Substitutions in a minibinder against Betabaculovirus ORF62

The target was ORF62 from Betabaculovirus, possibly a single domain of the protein.

Target sequence: MAFEYNSGPIEVFIVTNDEGLVNGYAEVNAVTQLLSPYTRLSHTQLWNATHPAYRIQNNNKNFIHAIVISKYLAAIPETEAQSYKNLRQLVRDLLVGDQNEENNEQIEGIKKNLEEIKDKLEEKNNYLSDFSGLLNVLKSEIVSEIRDLLKLSNEPVKTKEKEDDALVELCVIKEEK

Starting binder sequence: ELFDRVIEFDDEDIKGYTLLRRYRRGGRIIEFYEDPDGNYLARLILSDRVYFSPASKEDNTFYFRFLYYQ

This is the structural model for those sequences.
Amino acid sequence: MAFEYNSGPIEVFIVTNDEGLVNGYAEVNAVTQLLSPYTRLSHTQLWNATHPAYRIQNNNKNFIHAIVISKYLAAIPETEAQSYKNLRQLVRDLLVGDQNEENNEQIEGIKKNLEEIKDKLEEKNNYLSDFSGLLNVLKSEIVSEIRDLLKLSNEPVKTKEKEDDALVELCVIKEEK
Amino acid sequence: ELFDRVIEFDDEDIKGYTLLRRYRRGGRIIEFYEDPDGNYLARLILSDRVYFSPASKEDNTFYFRFLYYQ
Repeated sequence: MAFEYNSGPIEVFIVTNDEGLVNGYAEVNAVTQLLSPYTRLSHTQLWNATHPAYRIQNNNKNFIHAIVISKYLAAIPETEAQSYKNLRQLVRDLLVGDQNEENNEQIEGIKKNLEEIKDKLEEKNNYLSDFSGLLNVLKSEIVSEIRDLLKLSNEPVKTKEKEDDALVELCVIKEEK
Repeated sequence: ELFDRVIEFDDEDIKGYTLLRRYRRGGRIIEFYEDPDGNYLARLILSDRVYFSPASKEDNTFYFRFLYYQ
């Protein structure tokens, strides 16, 4: 037998403690109605199948915890039907609420950290460029001074020029990043 | 009595009440208030709706019922 969609409001029961834990429950007949396009389940079967820790009676009405409803929701293939979207939204509102603000804060934190890393990398690259420049100037001055001394002593000393080559090799390693 | 309709957020409805607790998780806010006579009121703020309902307190536990609009 096909069930008609009921668009009436759903009675919900909320329980909180002083530690900030929030438990949301929805009235069993309303949940049965929302599940009816997808699951052949009476409200009596839904109630009896629910563990007593996840169900509660208040004001002569039966309520089941949103975590139980989420279990049934997980067994339903995702669709674009409005009844599916309504069921999903009910579970989300009762369990967690909208987390978009919290996600946005996490994303902004990541962006800030990436910018700081970028700035530090640019700073290190500037230091490495400055250091490379200083080494090149030092190499040039040493080679020039050695060349002048060798001219004064009649013969160039080849080993002094080889020492200059060793200094240049120290600069190459920094280019990896 | 249960508040059974979506209403705009309005601080006037809580005038004269004392805020006891506020919970914020994502876009959901749940607040519990007490009036001078010791009656409790819950306000539930969802992303697009605000609900008011009489509330109850038992020891350190607050609870309330409301009509959820889809």

All structures and effects on binding were computed, and none was checked by experiment.

The leucine 46 to tyrosine mutant looked, in the prediction, like a worse binder than the starting design, which remained the template for further substitutions. Leu46, in the binder's third strand, had rested against Asp93 on a target helix, whereas tyrosine only grazed that residue. The binder shifted, and its Gln70 lost a hydrogen bond to target Asn86. The long, rigid ring may have fitted this spot less well than leucine.

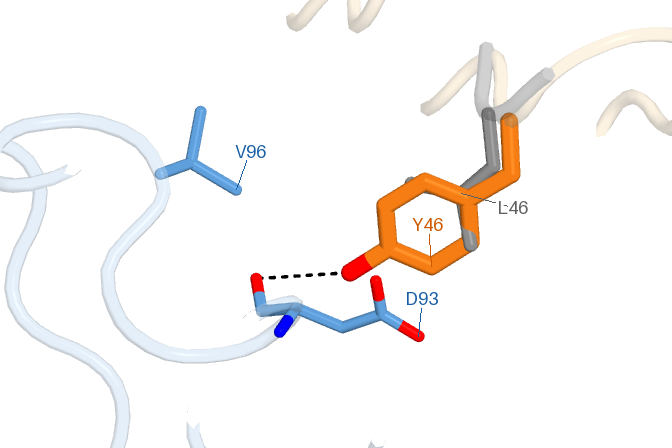
Leucine 46 to tyrosine near target Asp93 and Val96, with the old binder laid onto the new pose, the old side chain gray, the new one orange and target residues blue. Here and below, any dashes link polar atoms that lie close in one sampled model; a bond that most other predictions lack is treated as absent in the text.

Introducing tyrosine 23 to phenylalanine left the predicted affinity about unchanged, and the template stayed the same. In the first strand, Tyr23 had lain against target Thr16 and Gly20 and hydrogen-bonded to the backbone of Asn17. Phenylalanine, lacking the hydroxyl, lost that bond but kept the packing and reached Val22. As the binder moved, its Arg21 gained a salt bridge to target Asp18, its Arg28 met Val96, and its Gln70 lost the bond to Asn86. Gains and losses apparently canceled.

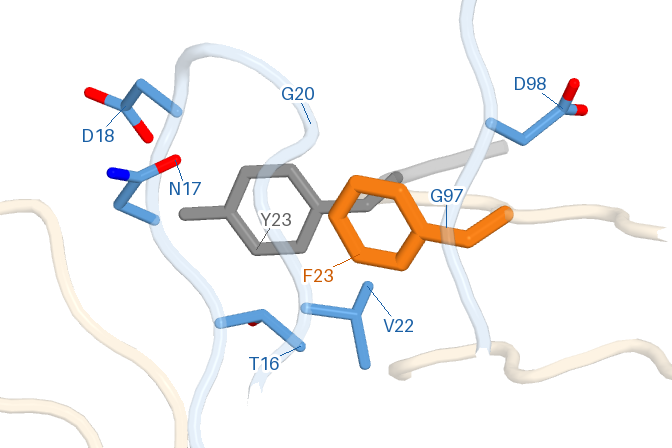
Tyrosine 23 to phenylalanine, with target residues including Thr16, Asn17, Gly20 and Val22.

On the prediction for phenylalanine 64 to tryptophan with phenylalanine 66 to aspartate, binding would be much weaker. No reliable complex emerged, and the pair was dropped. Both positions lay in the binder's sixth strand, which paired backbone to backbone with a target strand. Phe64 had touched target Ile14, and Phe66 both Val12 and Ile14. A charge on this hydrophobic patch would be costly, and tryptophan may have been too bulky, but the two effects could not be separated.

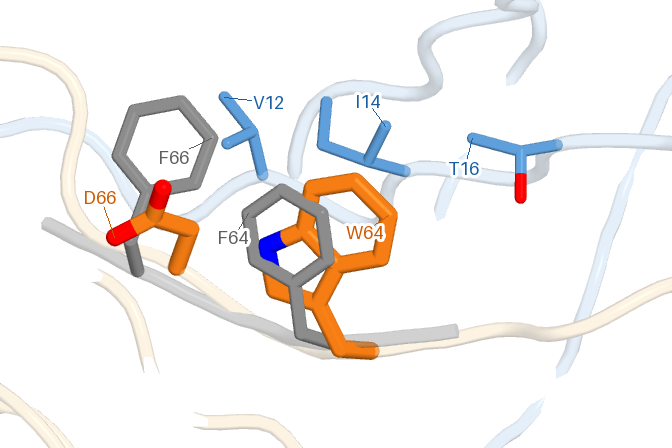
Phenylalanine 64 to tryptophan and phenylalanine 66 to aspartate, beside target Val12, Ile14 and Thr16.

The mutant combining phenylalanine 32 to tyrosine with phenylalanine 64 to methionine was modeled as a better binder and became the template. Tyr32, in the second strand, kept the ring's contact with target Thr16 and added a hydrogen bond to it. Met64 preserved the backbone pairing with target Ile14 but no longer packed against it.

The binder also settled differently. Its Arg28 gained a hydrogen bond to the backbone of target Arg92, while bonds from Tyr23 to Asn17, Asn60 to Asp18 and Phe62 to Thr16 were lost, though the backbone pairing of Asn60 and Phe62 survived. The new hydroxyl or the flexible methionine could have helped, but neither was tested alone.

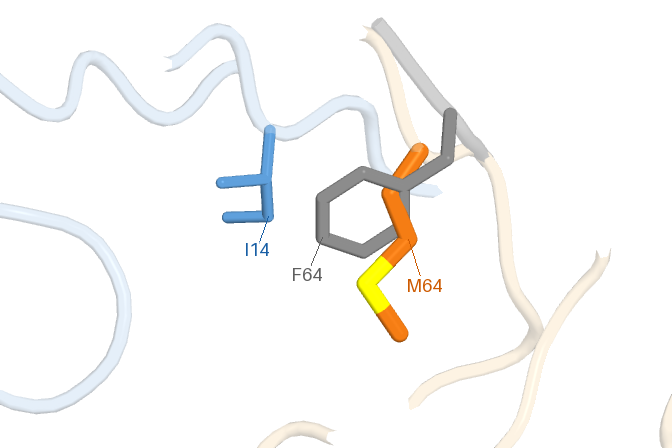
Phenylalanine 64 to methionine, beside target Ile14.

Introducing tyrosine 23 to leucine and asparagine 60 to arginine sharply decreased the predicted affinity, so neither was kept. Tyr23 had covered target Thr16 and Gly20, and Asn60, in the loop before the sixth strand, had lain against target Asp18 and paired with its backbone. The mutant could not be placed with confidence. Since phenylalanine had been tolerated at 23, the ring may have mattered there, although the long arginine could equally have disturbed the loop.

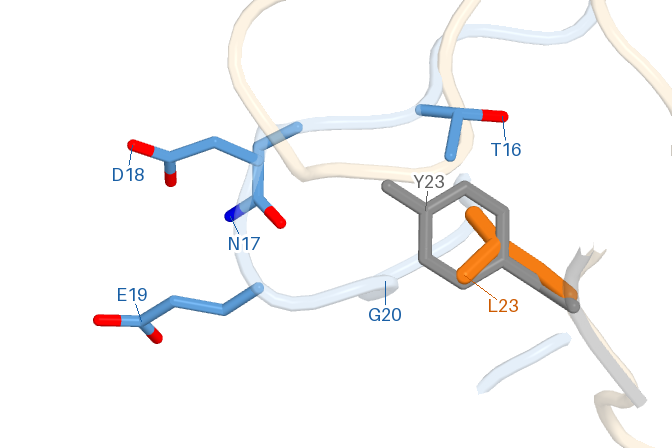
Tyrosine 23 to leucine, laid onto the template's pose beside target Thr16 through Gly20.

According to the prediction, tyrosine 32 to arginine would make binding much weaker, and the template kept its tyrosine. The contact and hydrogen bond with target Thr16 gave way to an uncertain binding mode. Both phenylalanine and tyrosine had supported a complex, which suggested that this site suited an aromatic ring better than a flexible, charged chain.

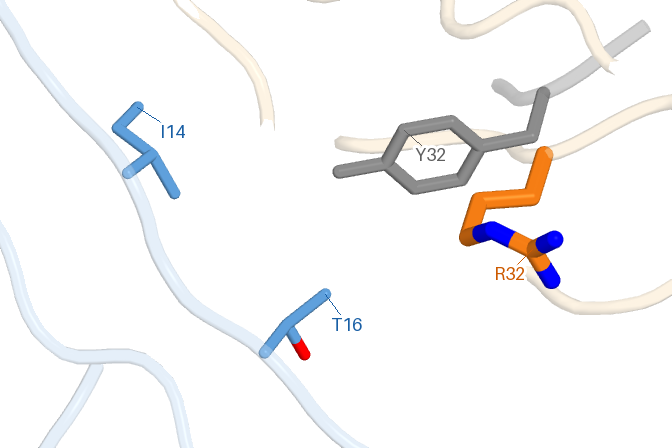
Tyrosine 32 to arginine, beside target Ile14 and Thr16.

The mutant with glutamate 1 to threonine and asparagine 60 to alanine looked like a far worse binder in the modeling and was set aside. Glu1 had only brushed target Asn58 and Asn59, while Asn60 had sat against target Asp18. No dependable arrangement was found for the mutant. Alanine can still make backbone hydrogen bonds, so any harm at 60 might have come from lost side-chain contact or an altered loop shape, but Thr1 could also have contributed.

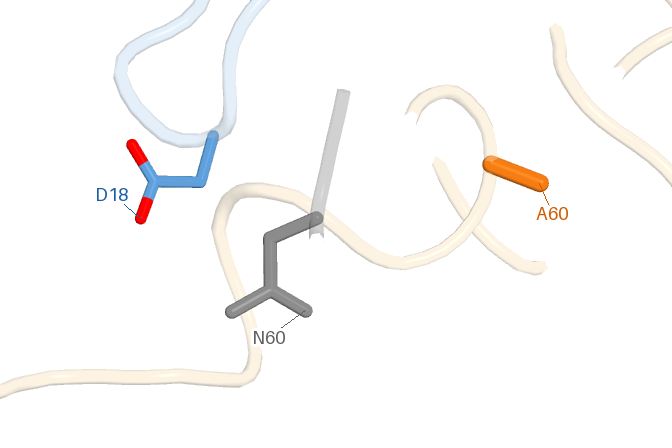
Asparagine 60 to alanine, laid onto the template's pose beside target Asp18.

Introducing leucine 2 to glutamine and aspartate 4 to glycine greatly decreased the computed affinity, leaving the template as it was. In the binder's first helix, Leu2 had touched target Phe13, and the backbone of Asp4 had hydrogen-bonded to target Asn59. Neither replacement held a consistent contact. Glutamine is a more polar partner for an aromatic ring, and glycine tends to loosen helices, so either might have unsettled this end of the binder.

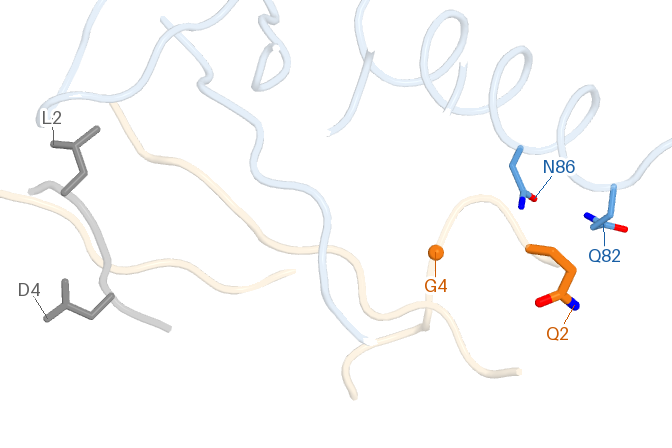
Leucine 2 to glutamine and aspartate 4 to glycine, with the old binder laid onto the new pose and target Gln82 and Asn86 drawn.

The prediction for phenylalanine 3 to tyrosine with tyrosine 68 to lysine was much weaker binding, with no trustworthy complex, and both were discarded. Phe3 had leaned on target Phe13. Tyr68, at the end of the sixth strand, had paired with the backbone of target Ile10, nestled among Ile10, Val12, Leu90 and Asp93, and hydrogen-bonded to Asp93. Lysine might complement the aspartate but would poorly replace a ring among hydrophobic neighbors. That seemed the likelier cause, though it was not isolated.

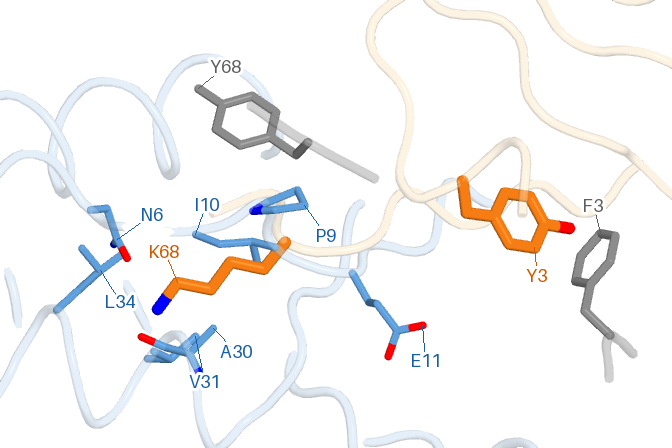
Tyrosine 68 to lysine and phenylalanine 3 to tyrosine, laid onto the template's pose, with target residues including Pro9, Ile10, Glu11 and Leu34.

The mutant carrying glutamate 1 to threonine and aspartate 4 to arginine came out as a far worse predicted binder and was not kept. Position 1 traded its faint contact with target Asn58 and Asn59 for an equally faint one with Gln89. Arg4 found no lasting partner in place of Asp4's backbone bond to Asn59, and binder Arg28 lost its bond to target Arg92. Removing acidic residues from the start of a helix, where they are usually stabilizing, may have displaced this segment.

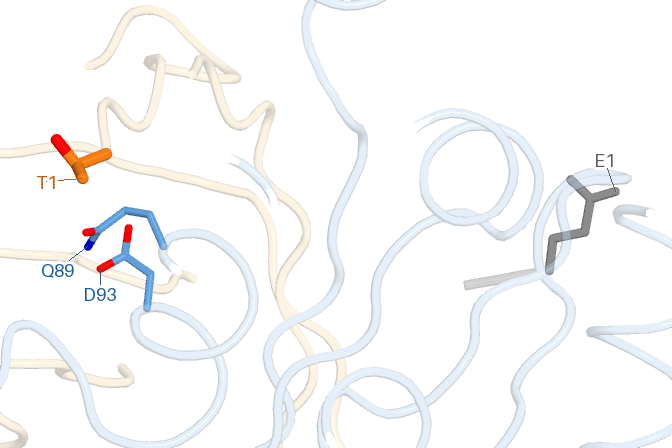
Glutamate 1 to threonine, with the old binder laid onto the new pose and target Gln89 and Asp93 drawn.

Introducing leucine 2 to glutamine and phenylalanine 3 to threonine cut the predicted affinity steeply, and the template again stood. Both original side chains had contacted target Phe13, and with polar residues in their place the binder's position became uncertain. The helix may have needed this hydrophobic surface to meet the target or to hold its own shape.

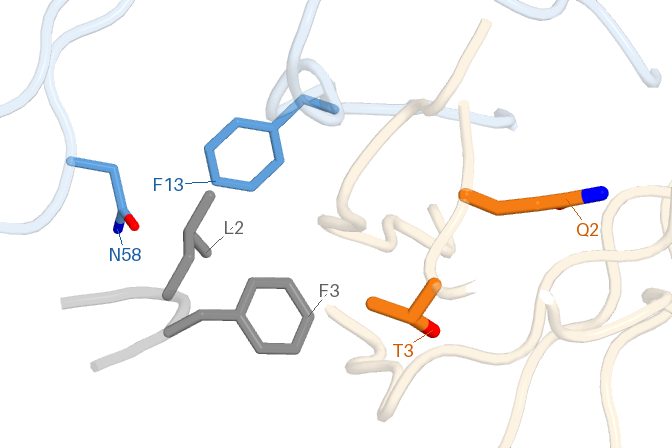
Phenylalanine 3 to threonine and leucine 2 to glutamine, laid onto the template's pose near target Phe13 and Asn58.

On its prediction, arginine 65 to tyrosine would make binding stronger, and this mutant became the template. Arg65, midway along the sixth strand, had formed a salt bridge with target Glu11, hydrogen-bonded to Asn58 and touched the target's Phe13 and Phe63, but it also sat near the positive target Lys61. Tyrosine kept both phenylalanine contacts, lay against Glu11 and hydrogen-bonded to it. A neutral ring among aromatic neighbors, free of repulsion from Lys61, apparently outweighed the loss of the salt bridge, the Asn58 bond and binder Arg28's bond to target Arg92.

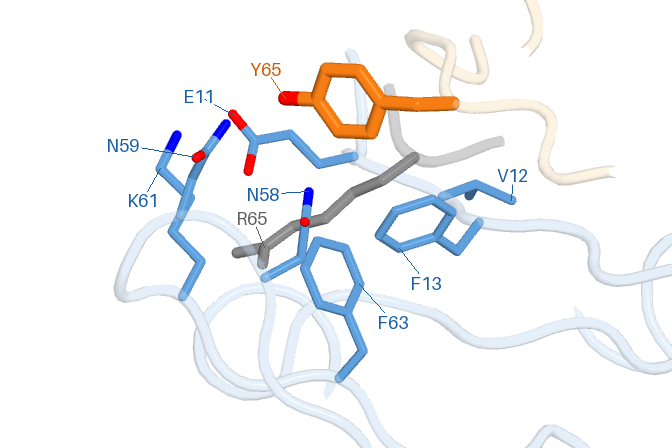
Arginine 65 to tyrosine, with target residues including Glu11, Phe13, Asn58, Lys61 and Phe63.

The mutant with aspartate 35 to asparagine and phenylalanine 66 to methionine looked like a worse binder by calculation and was dropped. Position 35, in the second strand, had no persistent target contact before or after. Met66 retained the backbone pairing and contact with target Val12 but lost Phe66's reach to Ile14, and binder Arg25 lost a hydrogen bond to the backbone of target Gly20. Thinner coverage of the hydrophobic patch was a plausible cause, although an indirect effect of Asn35 remained possible.

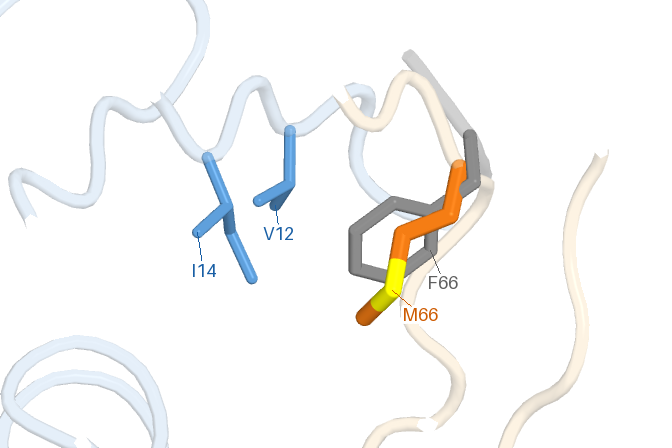
Phenylalanine 66 to methionine, beside target Val12 and Ile14.

Introducing leucine 2 to isoleucine and tyrosine 63 to leucine strongly decreased the modeled affinity and left no credible complex, so neither was adopted. In this template Leu2 no longer touched the target consistently, whereas Tyr63, in the sixth strand, lay across target Phe13 and Val15. Leucine may have been too small to span them, though isoleucine could also have disturbed the helix.

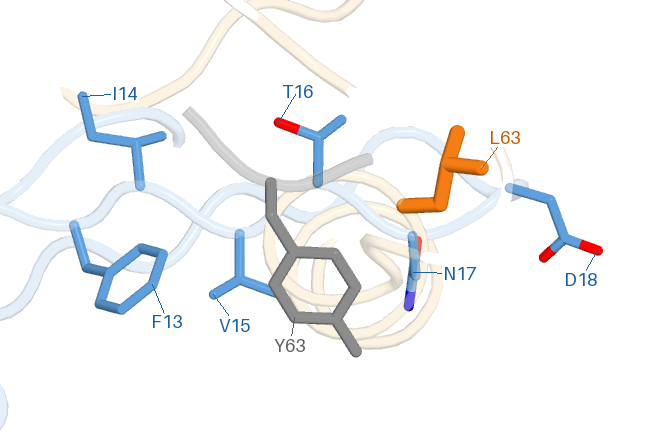
Tyrosine 63 to leucine, laid onto the template's pose beside target Phe13 through Asp18.

As predicted for the pair, leucine 46 to glutamate with threonine 61 to valine would make binding much weaker, and the template was retained. Leu46 had rested on target Asp93, and Thr61, at the start of the sixth strand, on target Asn17. The mutant had no well-defined placement. Glutamate would bring like charges together, and valine would remove a hydroxyl beside a polar residue, so either could have been responsible.

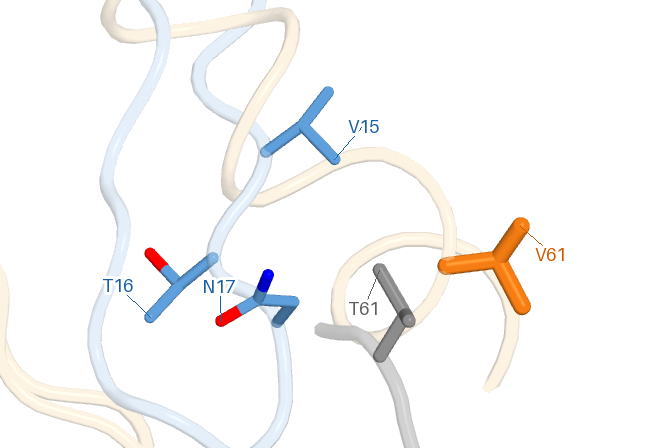
Threonine 61 to valine, laid onto the template's pose beside target Val15, Thr16 and Asn17.

The isoleucine 30 to leucine mutant appeared in the prediction to be a far worse binder and was not carried forward. Ile30, in the second strand, had packed against target Ile14, but with leucine the complex could not be modeled reliably. That contact alone hardly explained so large an effect from an isomer. Isoleucine's branching near the backbone, which favors strands, may have mattered.

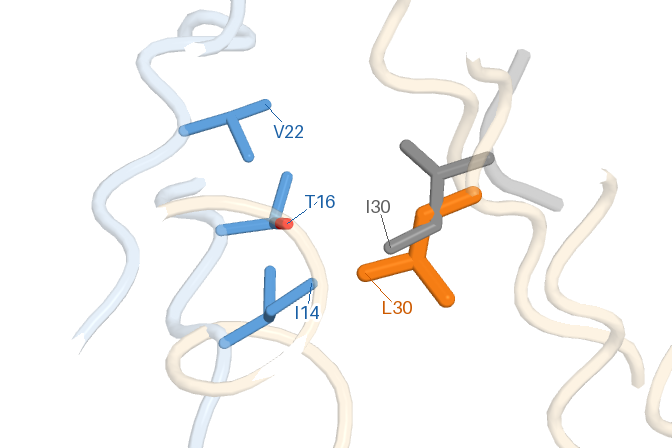
Isoleucine 30 to leucine, laid onto the template's pose near target Ile14, Thr16 and Val22.

Introducing isoleucine 29 to valine left the computed affinity essentially unchanged, and the template was kept. Ile29, also in the second strand, had made no regular contact with the target. Valine just skimmed target Val96, and binder Arg28 regained its bond to the backbone of Arg92. Trimming a peripheral side chain while preserving its branching seemed to matter little.

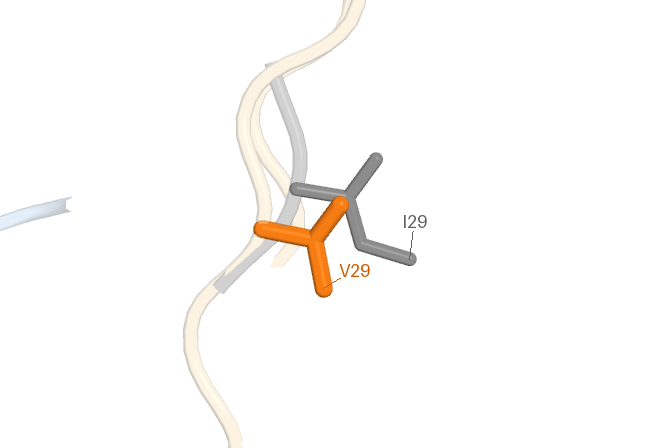
Isoleucine 29 to valine, with no target residue close enough to be drawn.

The best design overall carried phenylalanine 32 to tyrosine, phenylalanine 64 to methionine and arginine 65 to tyrosine. It was predicted to bind far better than the starting design, with a confidently modeled interface.

Final binder sequence: ELFDRVIEFDDEDIKGYTLLRRYRRGGRIIEYYEDPDGNYLARLILSDRVYFSPASKEDNTFYMYFLYYQ

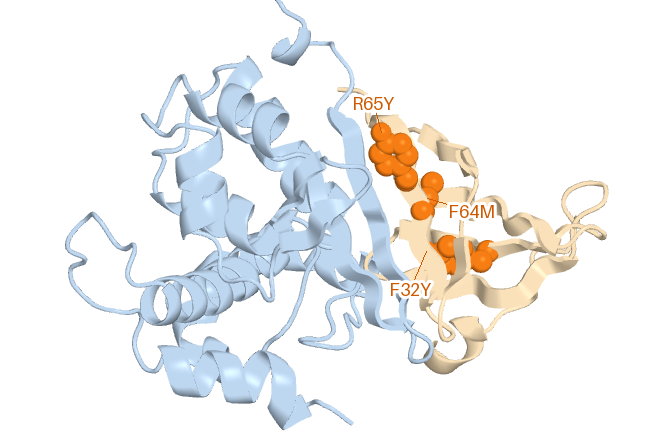
The whole final complex, with the target pale blue, the binder pale orange and side chains that differ from the start as orange spheres.

The predictions favored a binder that paired its backbone with target Ile10, Val12, Ile14, Thr16 and Asp18, through positions 68, 66, 64, 62 and 60. Along that stretch they favored aromatic side chains: Tyr63 over target Phe13 and Val15, a neutral Tyr65 among Glu11, Phe13 and Phe63, Phe66 over Val12 and Ile14, and Tyr68 reaching Leu90 and Asp93. Methionine served at 64. From the neighboring strands, the models preferred rings at 23 and 32 against target Thr16, isoleucine at 30 against Ile14, and leucine at 46 beside Asp93.

The predictions argued against arginine at 32 or 65, leucine at 30 and tyrosine at 46. Less certainly, because the substitutions came in pairs, they also disfavored charges at 46, 66 and 68, loss of the rings at 23, 63 and 66, replacement of Asn60, and changes to the binder's first four residues.